A tyrosine, with a tryptophan beside it, sits in the loop just beyond the first strand of our target, a beta-lactamase superfamily domain-containing protein from Paenibacillus tianmuensis. The binder is a 65-residue minibinder. Every structure here is a computer model, and every binding outcome is a prediction drawn from such models, not a measurement.

Target sequence: MQVTILGYWGGYPSAGGATAGYLVTTDEGQILLDCGSGVMSRLPYHTSVERLSGVILSHLHHDHMADIGILQYAAVGALRTNRMSERLKLFAPEEPSDMLVKLHGPHSDITPIRPDLKVRLAGADIEFVPVEHTISCFAVKSRTKARSSSIRAIPRIANR

Starting binder sequence: MRVKRIYRDEDGSFIIEFSNGNRVRVKIDLERGEVPVIPEGPLIPVVTIDIDYHDGRPSVRAKVH

At the outset, the binder's fifth strand pairs with the target's first, and the binder loop leading into it wraps around the target's Tyr8. The binder's fourth strand reaches toward the target's Lys141 and Arg156. Each trial mutates the best binder so far, called the incumbent, and is judged against it.

## Trial 1: positions 42 and 47

Pro42Leu and Val47Asn are made together. The loop proline hydrogen-bonds through its backbone to the target's Tyr8 and rests against Trp9. The valine, in the fifth strand, both pairs with and leans on the target's Ile5.

With these mutations, the binder is predicted to bind far less readily. No reliable pose emerges. Asparagine is polar and a poor strand former, and leucine lacks proline's rigidity, so either could be responsible.

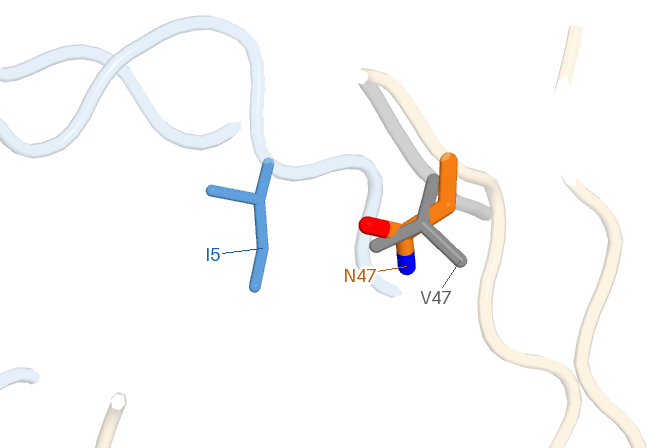
Val47Asn laid onto the earlier design's pose beside the target's Ile5, with the old side chain gray, the new one orange and target residues blue. Dashes in these pictures mark polar contacts in a single prediction; only those that persist from model to model count as bonds in the text.

## Trial 2: positions 47 and 50

Val47Ile and Asp50Glu each add one carbon to the fifth strand, where the valine meets the target's Ile5 and the aspartate lies against Gln2.

Taken as a whole, the variant is expected to bind less tightly than the incumbent. Both new residues keep those contacts, but the binder's Val37 loses the target's Val3. The extra bulk may disturb the fit between the strands.

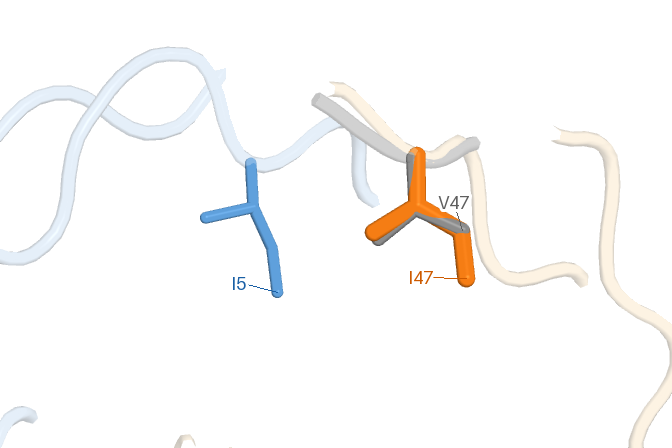
Val47Ile beside the target's Ile5.

## Trial 3: positions 32 and 46

Arg32Ile and Val46Ala alter two loop residues. The arginine only grazes the target's Lys141, while the valine rests against Arg42 in a target helix.

The predicted binding call is a large loss, and the complex cannot be modelled with confidence. Alanine may be too short to reach that helix, though the loss of the arginine could matter as well.

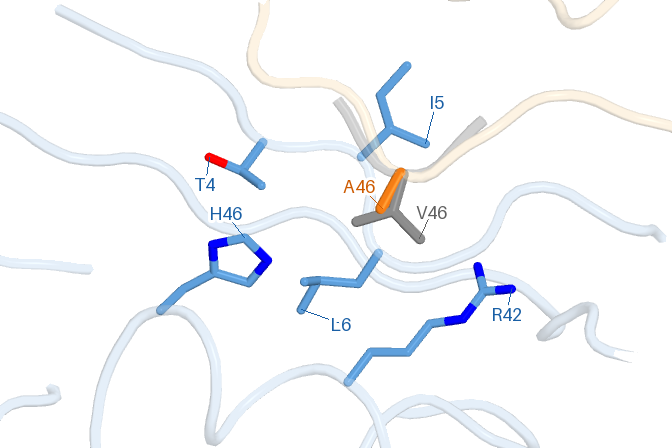
Val46Ala with the target's Thr4, Ile5, Leu6, Arg42 and His46.

## Trial 4: positions 24 and 34

Val24Ala shortens a third-strand residue that touches the target's Ile5. Glu34Ile replaces a fourth-strand acid that forms salt bridges with the target's Lys141 and Arg156.

In predicted binding, the variant falls far short of the incumbent and finds no dependable pose. It gives up both nonpolar surface and charge pairing, and either loss could explain the result.

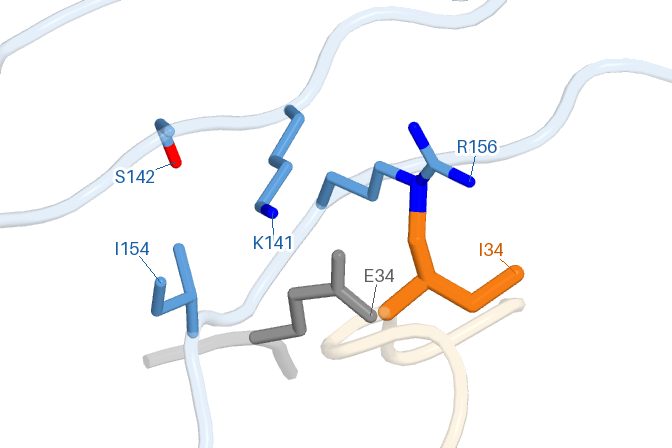
Glu34Ile with the target's Lys141, Ser142, Ile154 and Arg156.

## Trial 5: positions 43 and 53

Leu43Asp changes a loop residue whose backbone hydrogen-bonds to the target's Tyr8. Tyr53Asp removes a fifth-strand ring that lies against the target's Ile151.

The pair appears to improve binding in the model, and this variant becomes the incumbent. Asp43 keeps the backbone bond, while Asp53 merely brushes the target's Ser150 and Ile151. These contacts do not explain the gain, although added negative charge may suit a site rich in arginine.

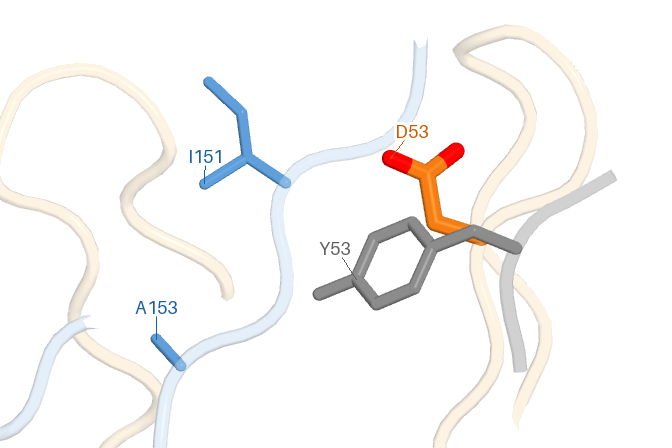
Tyr53Asp near the target's Ile151 and Ala153.

## Trial 6: positions 47 and 50

Val47Ser and Asp50Ser put small hydroxyl side chains where the binder meets the target's Ile5 and Gln2, respectively.

The binder is now predicted to bind less readily. Ser50 hydrogen-bonds to Gln2, and Ser47 keeps the strand pairing but loses the side-chain contact with Ile5. Elsewhere, the binder's Pro42 gains contact with the target's Trp9, while its Val37 and Ile51 part from the target's Pro155 and Met1. The thinner nonpolar packing is a plausible cause.

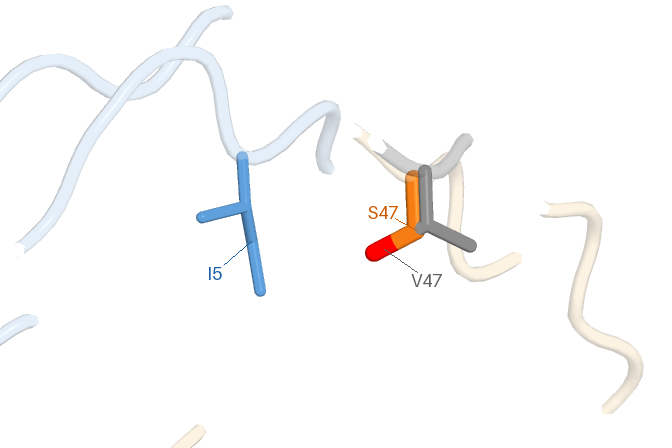
Val47Ser beside the target's Ile5.

## Trial 7: positions 32 and 34

Arg32Lys exchanges one positive side chain for another at the fringe of the target's Lys141. Glu34Ala trims a residue that lies directly against that lysine.

This variant is expected to bind far less tightly than the incumbent. Lys32 grazes the target as the arginine did, but Ala34 makes no lasting contact. As in trial 4, suspicion falls on removing an acid from a basic patch, though neither trial isolates that change.

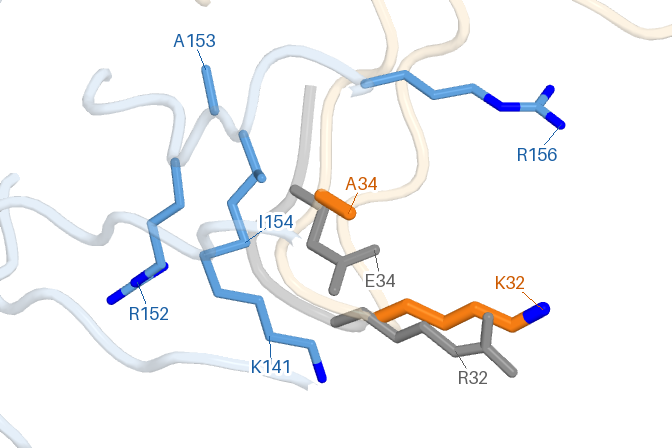
Glu34Ala and Arg32Lys with the target's Lys141, Arg152, Ala153, Ile154 and Arg156.

## Trial 8: position 44

Ile44Val removes one carbon from a loop residue that both touches the target's Tyr8 and hydrogen-bonds to it through the backbone.

The computed binding call is a gain, and the mutation is carried forward. Val44 keeps both contacts, and the pose shifts. The binder's Gly41 adds a backbone hydrogen bond to Tyr8, and its Pro39 and Pro42 meet the target's Ile5 and Trp9, while its Val37 and Ile51 leave the target's Pro155 and Met1. The smaller side chain probably lets the loop settle more closely around the tyrosine.

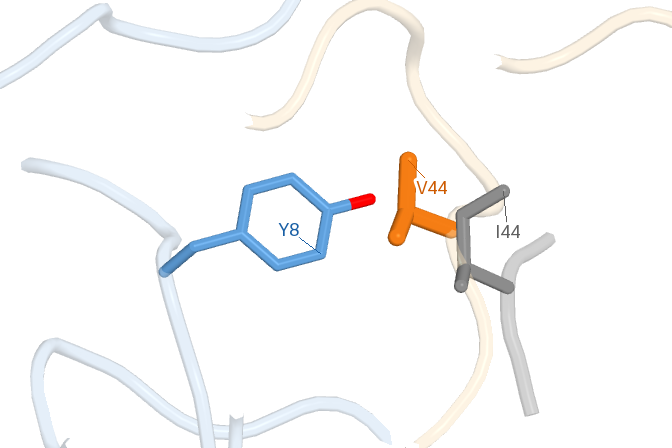
Ile44Val beside the target's Tyr8.

## Trial 9: positions 47 and 50

Val47Ile returns, this time with Asp50Gln. The outgoing valine and aspartate still contact the target's Ile5 and Gln2.

The variant's predicted binding underperforms the incumbent's. Ile47 preserves the valine's contacts, and Gln50 adds hydrogen bonds to Gln2 and the backbone of the target's Met1, so the contacts offer no explanation. Isoleucine is common to this trial and trial 2, which suggests that valine fits better.

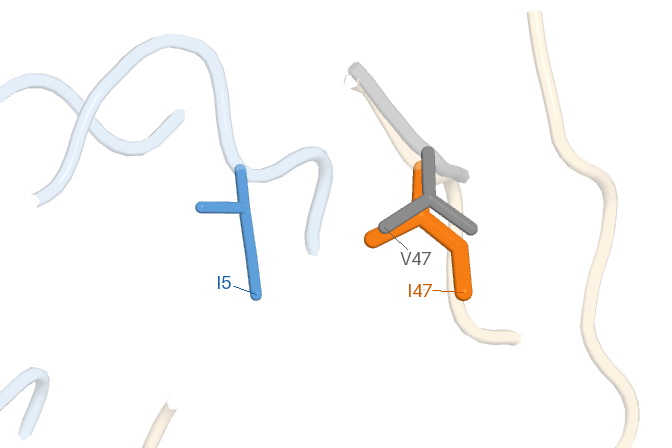
Val47Ile next to the target's Ile5.

## Trial 10: positions 32 and 42

Arg32Gln removes a positive charge that now lies close to the target's Arg152. Pro42Gln replaces the proline that meets the target's Tyr8 and Trp9.

Together they appear to impair modelled binding severely, leaving no trustworthy pose. Relieving charge repulsion ought to help, so a loosened loop at position 42 is one candidate, but the arginine may have a role that its contacts do not reveal.

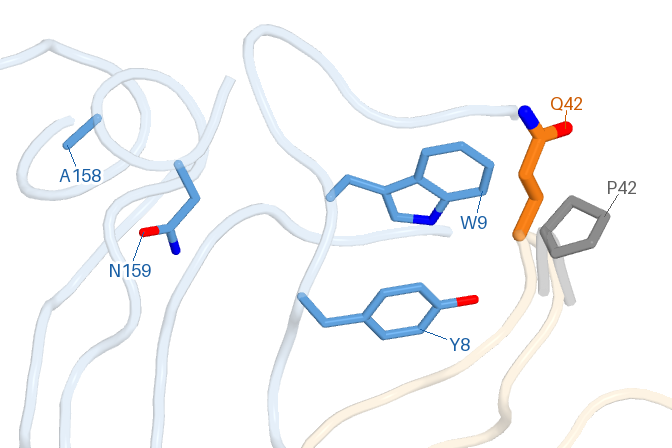
Pro42Gln with the target's Tyr8, Trp9, Ala158 and Asn159.

## Trial 11: positions 32 and 42

Arg32His and Pro42Lys revisit the same arginine, near the target's Arg152, and the same proline, against the target's Tyr8 and Trp9.

So altered, the binder is predicted to bind less readily. Yet Lys42 retains the proline's contacts, His32 makes a backbone hydrogen bond to the target's Lys141, and the binder's Gly33 gains bonds to the target's Ser150. The contacts leave the decline unexplained, though a long, flexible side chain may suit position 42 poorly.

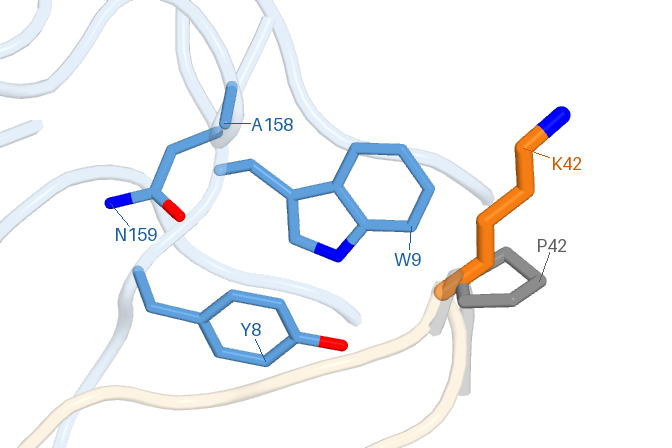
Pro42Lys with the target's Tyr8, Trp9, Ala158 and Asn159.

## Trial 12: positions 36 and 50

Pro36Tyr replaces a fourth-strand proline that scarcely reaches the target's Ile154. Asp50Ser shortens the residue lying against the target's Gln2.

The variant is expected to bind more tightly than the incumbent, and takes its place. Tyr36 hydrogen-bonds to the target's Arg152 and lies against both it and Ile154. Ser50 hydrogen-bonds to Gln2, and the binder's Ile51 regains the target's Met1. An aromatic ring is a good partner for arginine, but either mutation could carry the gain. Ser50 also appeared in trial 6, which points to Ser47 as the liability there.

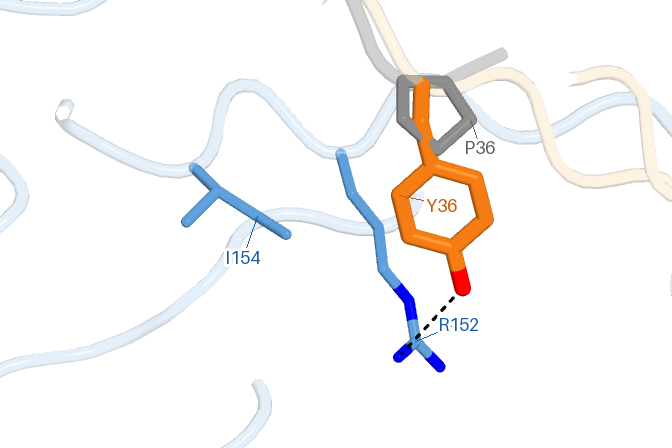
Pro36Tyr with the target's Arg152 and Ile154.

## Trial 13: positions 36 and 45

Tyr36Asp removes the new ring from the target's Arg152 and Ile154. Pro45Val changes a loop residue in only glancing contact with the target's Ile5.

The predicted binding call is a loss. Asp36 forms a salt bridge with the target's Arg156 instead, and Val45 remains peripheral. The binder's Val37 and Asp53 pick up the target's Pro155 and Ser150, while its Ile51 loses the target's Met1. A salt bridge may be poor compensation for the ring's broad contact, although losing the proline could also cost something.

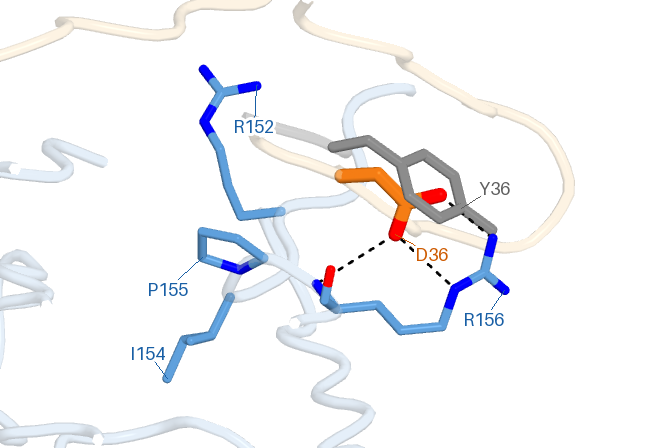
Tyr36Asp with the target's Arg152, Ile154, Pro155 and Arg156.

## Trial 14: positions 42 and 44

Pro42Asn and Val44Phe alter two residues whose backbones hydrogen-bond to the target's Tyr8. The proline also touches Trp9, and the valine touches Tyr8 itself.

In computed binding, the variant trails the incumbent. Phe44 still touches Tyr8, but binder residues 41 through 44 all lose their hydrogen bonds to it. Asn42 bonds to Trp9 instead, Asp43 also meets Trp9, and the binder's Val37 leaves the target's Ile5. The bulky ring may displace the loop, consistent with the benefit of a smaller residue in trial 8.

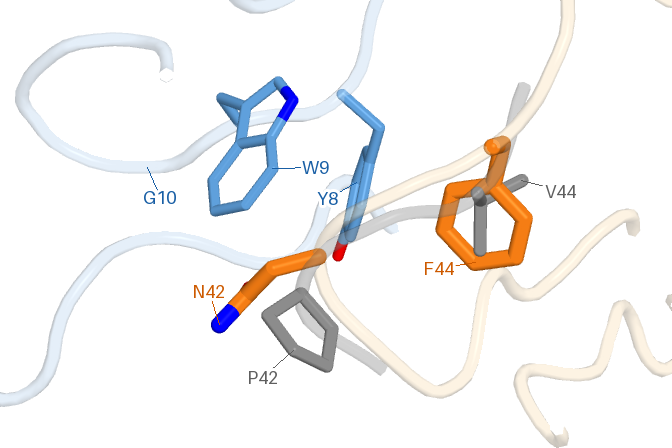
Pro42Asn and Val44Phe, with the old binder laid onto the new pose, beside the target's Tyr8, Trp9 and Gly10.

## Trial 15: positions 36 and 42

Tyr36His puts a smaller ring in place of the one against the target's Arg152 and Ile154. Pro42Ala changes the residue beside the target's Tyr8 and Trp9.

The pair appears to have essentially no effect on predicted binding, and the incumbent stays. Ala42 keeps the proline's contacts. His36 still rests on Arg152, without the hydrogen bond or the Ile154 contact, and the binder's Glu34 loses its salt bridge to the target's Lys141. Unless opposing effects cancel, a ring at 36 and a compact residue at 42 may be enough.

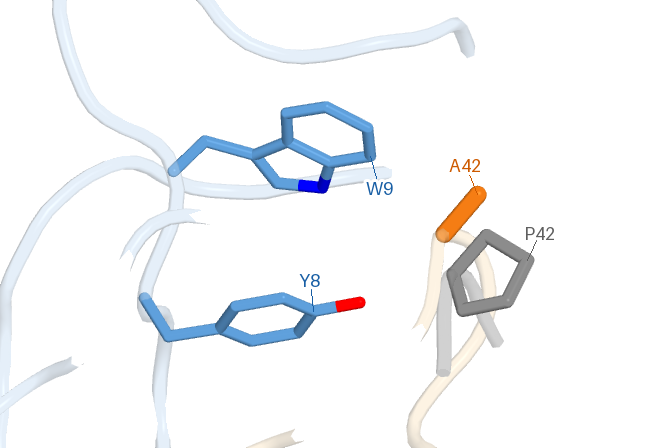
Pro42Ala with the target's Tyr8 and Trp9.

## Trial 16: positions 49 and 51

Ile49Ser and Ile51Gly change fifth-strand residues that pair with the backbones of the target's Val3 and Met1, respectively. Ile51 also touches the methionine's side chain.

The binder is now predicted to bind far less readily, and no convincing pose is found. Isoleucine favors strand geometry, whereas serine and especially glycine allow more freedom, so the pairing edge probably loses its shape.

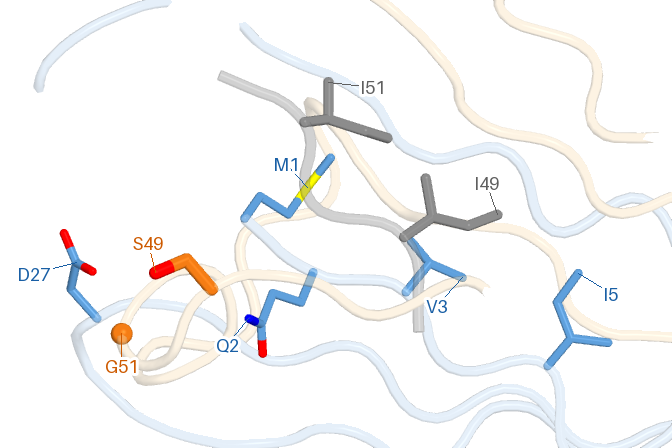
Ile49Ser and Ile51Gly laid onto the earlier design's pose, with the target's Met1, Gln2, Val3, Ile5 and Asp27.

## What the target wants

The best design is the incumbent from trial 12, carrying Pro36Tyr, Leu43Asp, Ile44Val, Asp50Ser and Tyr53Asp. It is predicted to bind far better than the starting binder, with a confidently modelled interface.

Final binder sequence: MRVKRIYRDEDGSFIIEFSNGNRVRVKIDLERGEVYVIPEGPDVPVVTISIDDHDGRPSVRAKVH

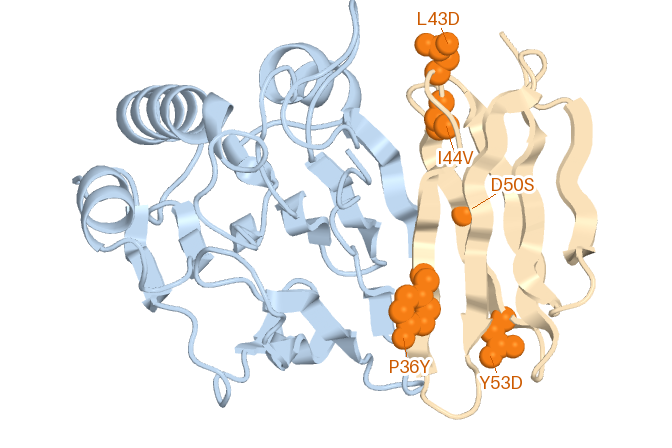
The whole final complex, with the target pale blue, the binder pale orange and side chains that differ from the start as orange spheres.

The predictions favor a firm strand paired with the target's Met1, Val3 and Ile5, built from the binder's Ile51, Ile49 and Val47, with serine at 50 available to hydrogen-bond to the target's Gln2. The binder's Val24, Val37 and Val46 supply nonpolar contact nearby.

Around the target's Tyr8, they favor a compact loop offering backbone hydrogen bonds from binder positions 41 through 44, with proline or perhaps alanine at 42 and valine at 44. Toward the target's Lys141 and Arg152, they favor glutamate at binder position 34 and a ring at 36. Aspartates at 43 and 53 are favored as a pair.

The predictions argue against polar or larger residues at binder position 47, long side chains at 42, bulk at 44, removal of the acid at 34, and serine and glycine at 49 and 51. Every variant replacing the binder's Arg32 also fares worse, for unclear reasons. Only Ile44Val is tested alone, so the other preferences remain inferences from paired mutations.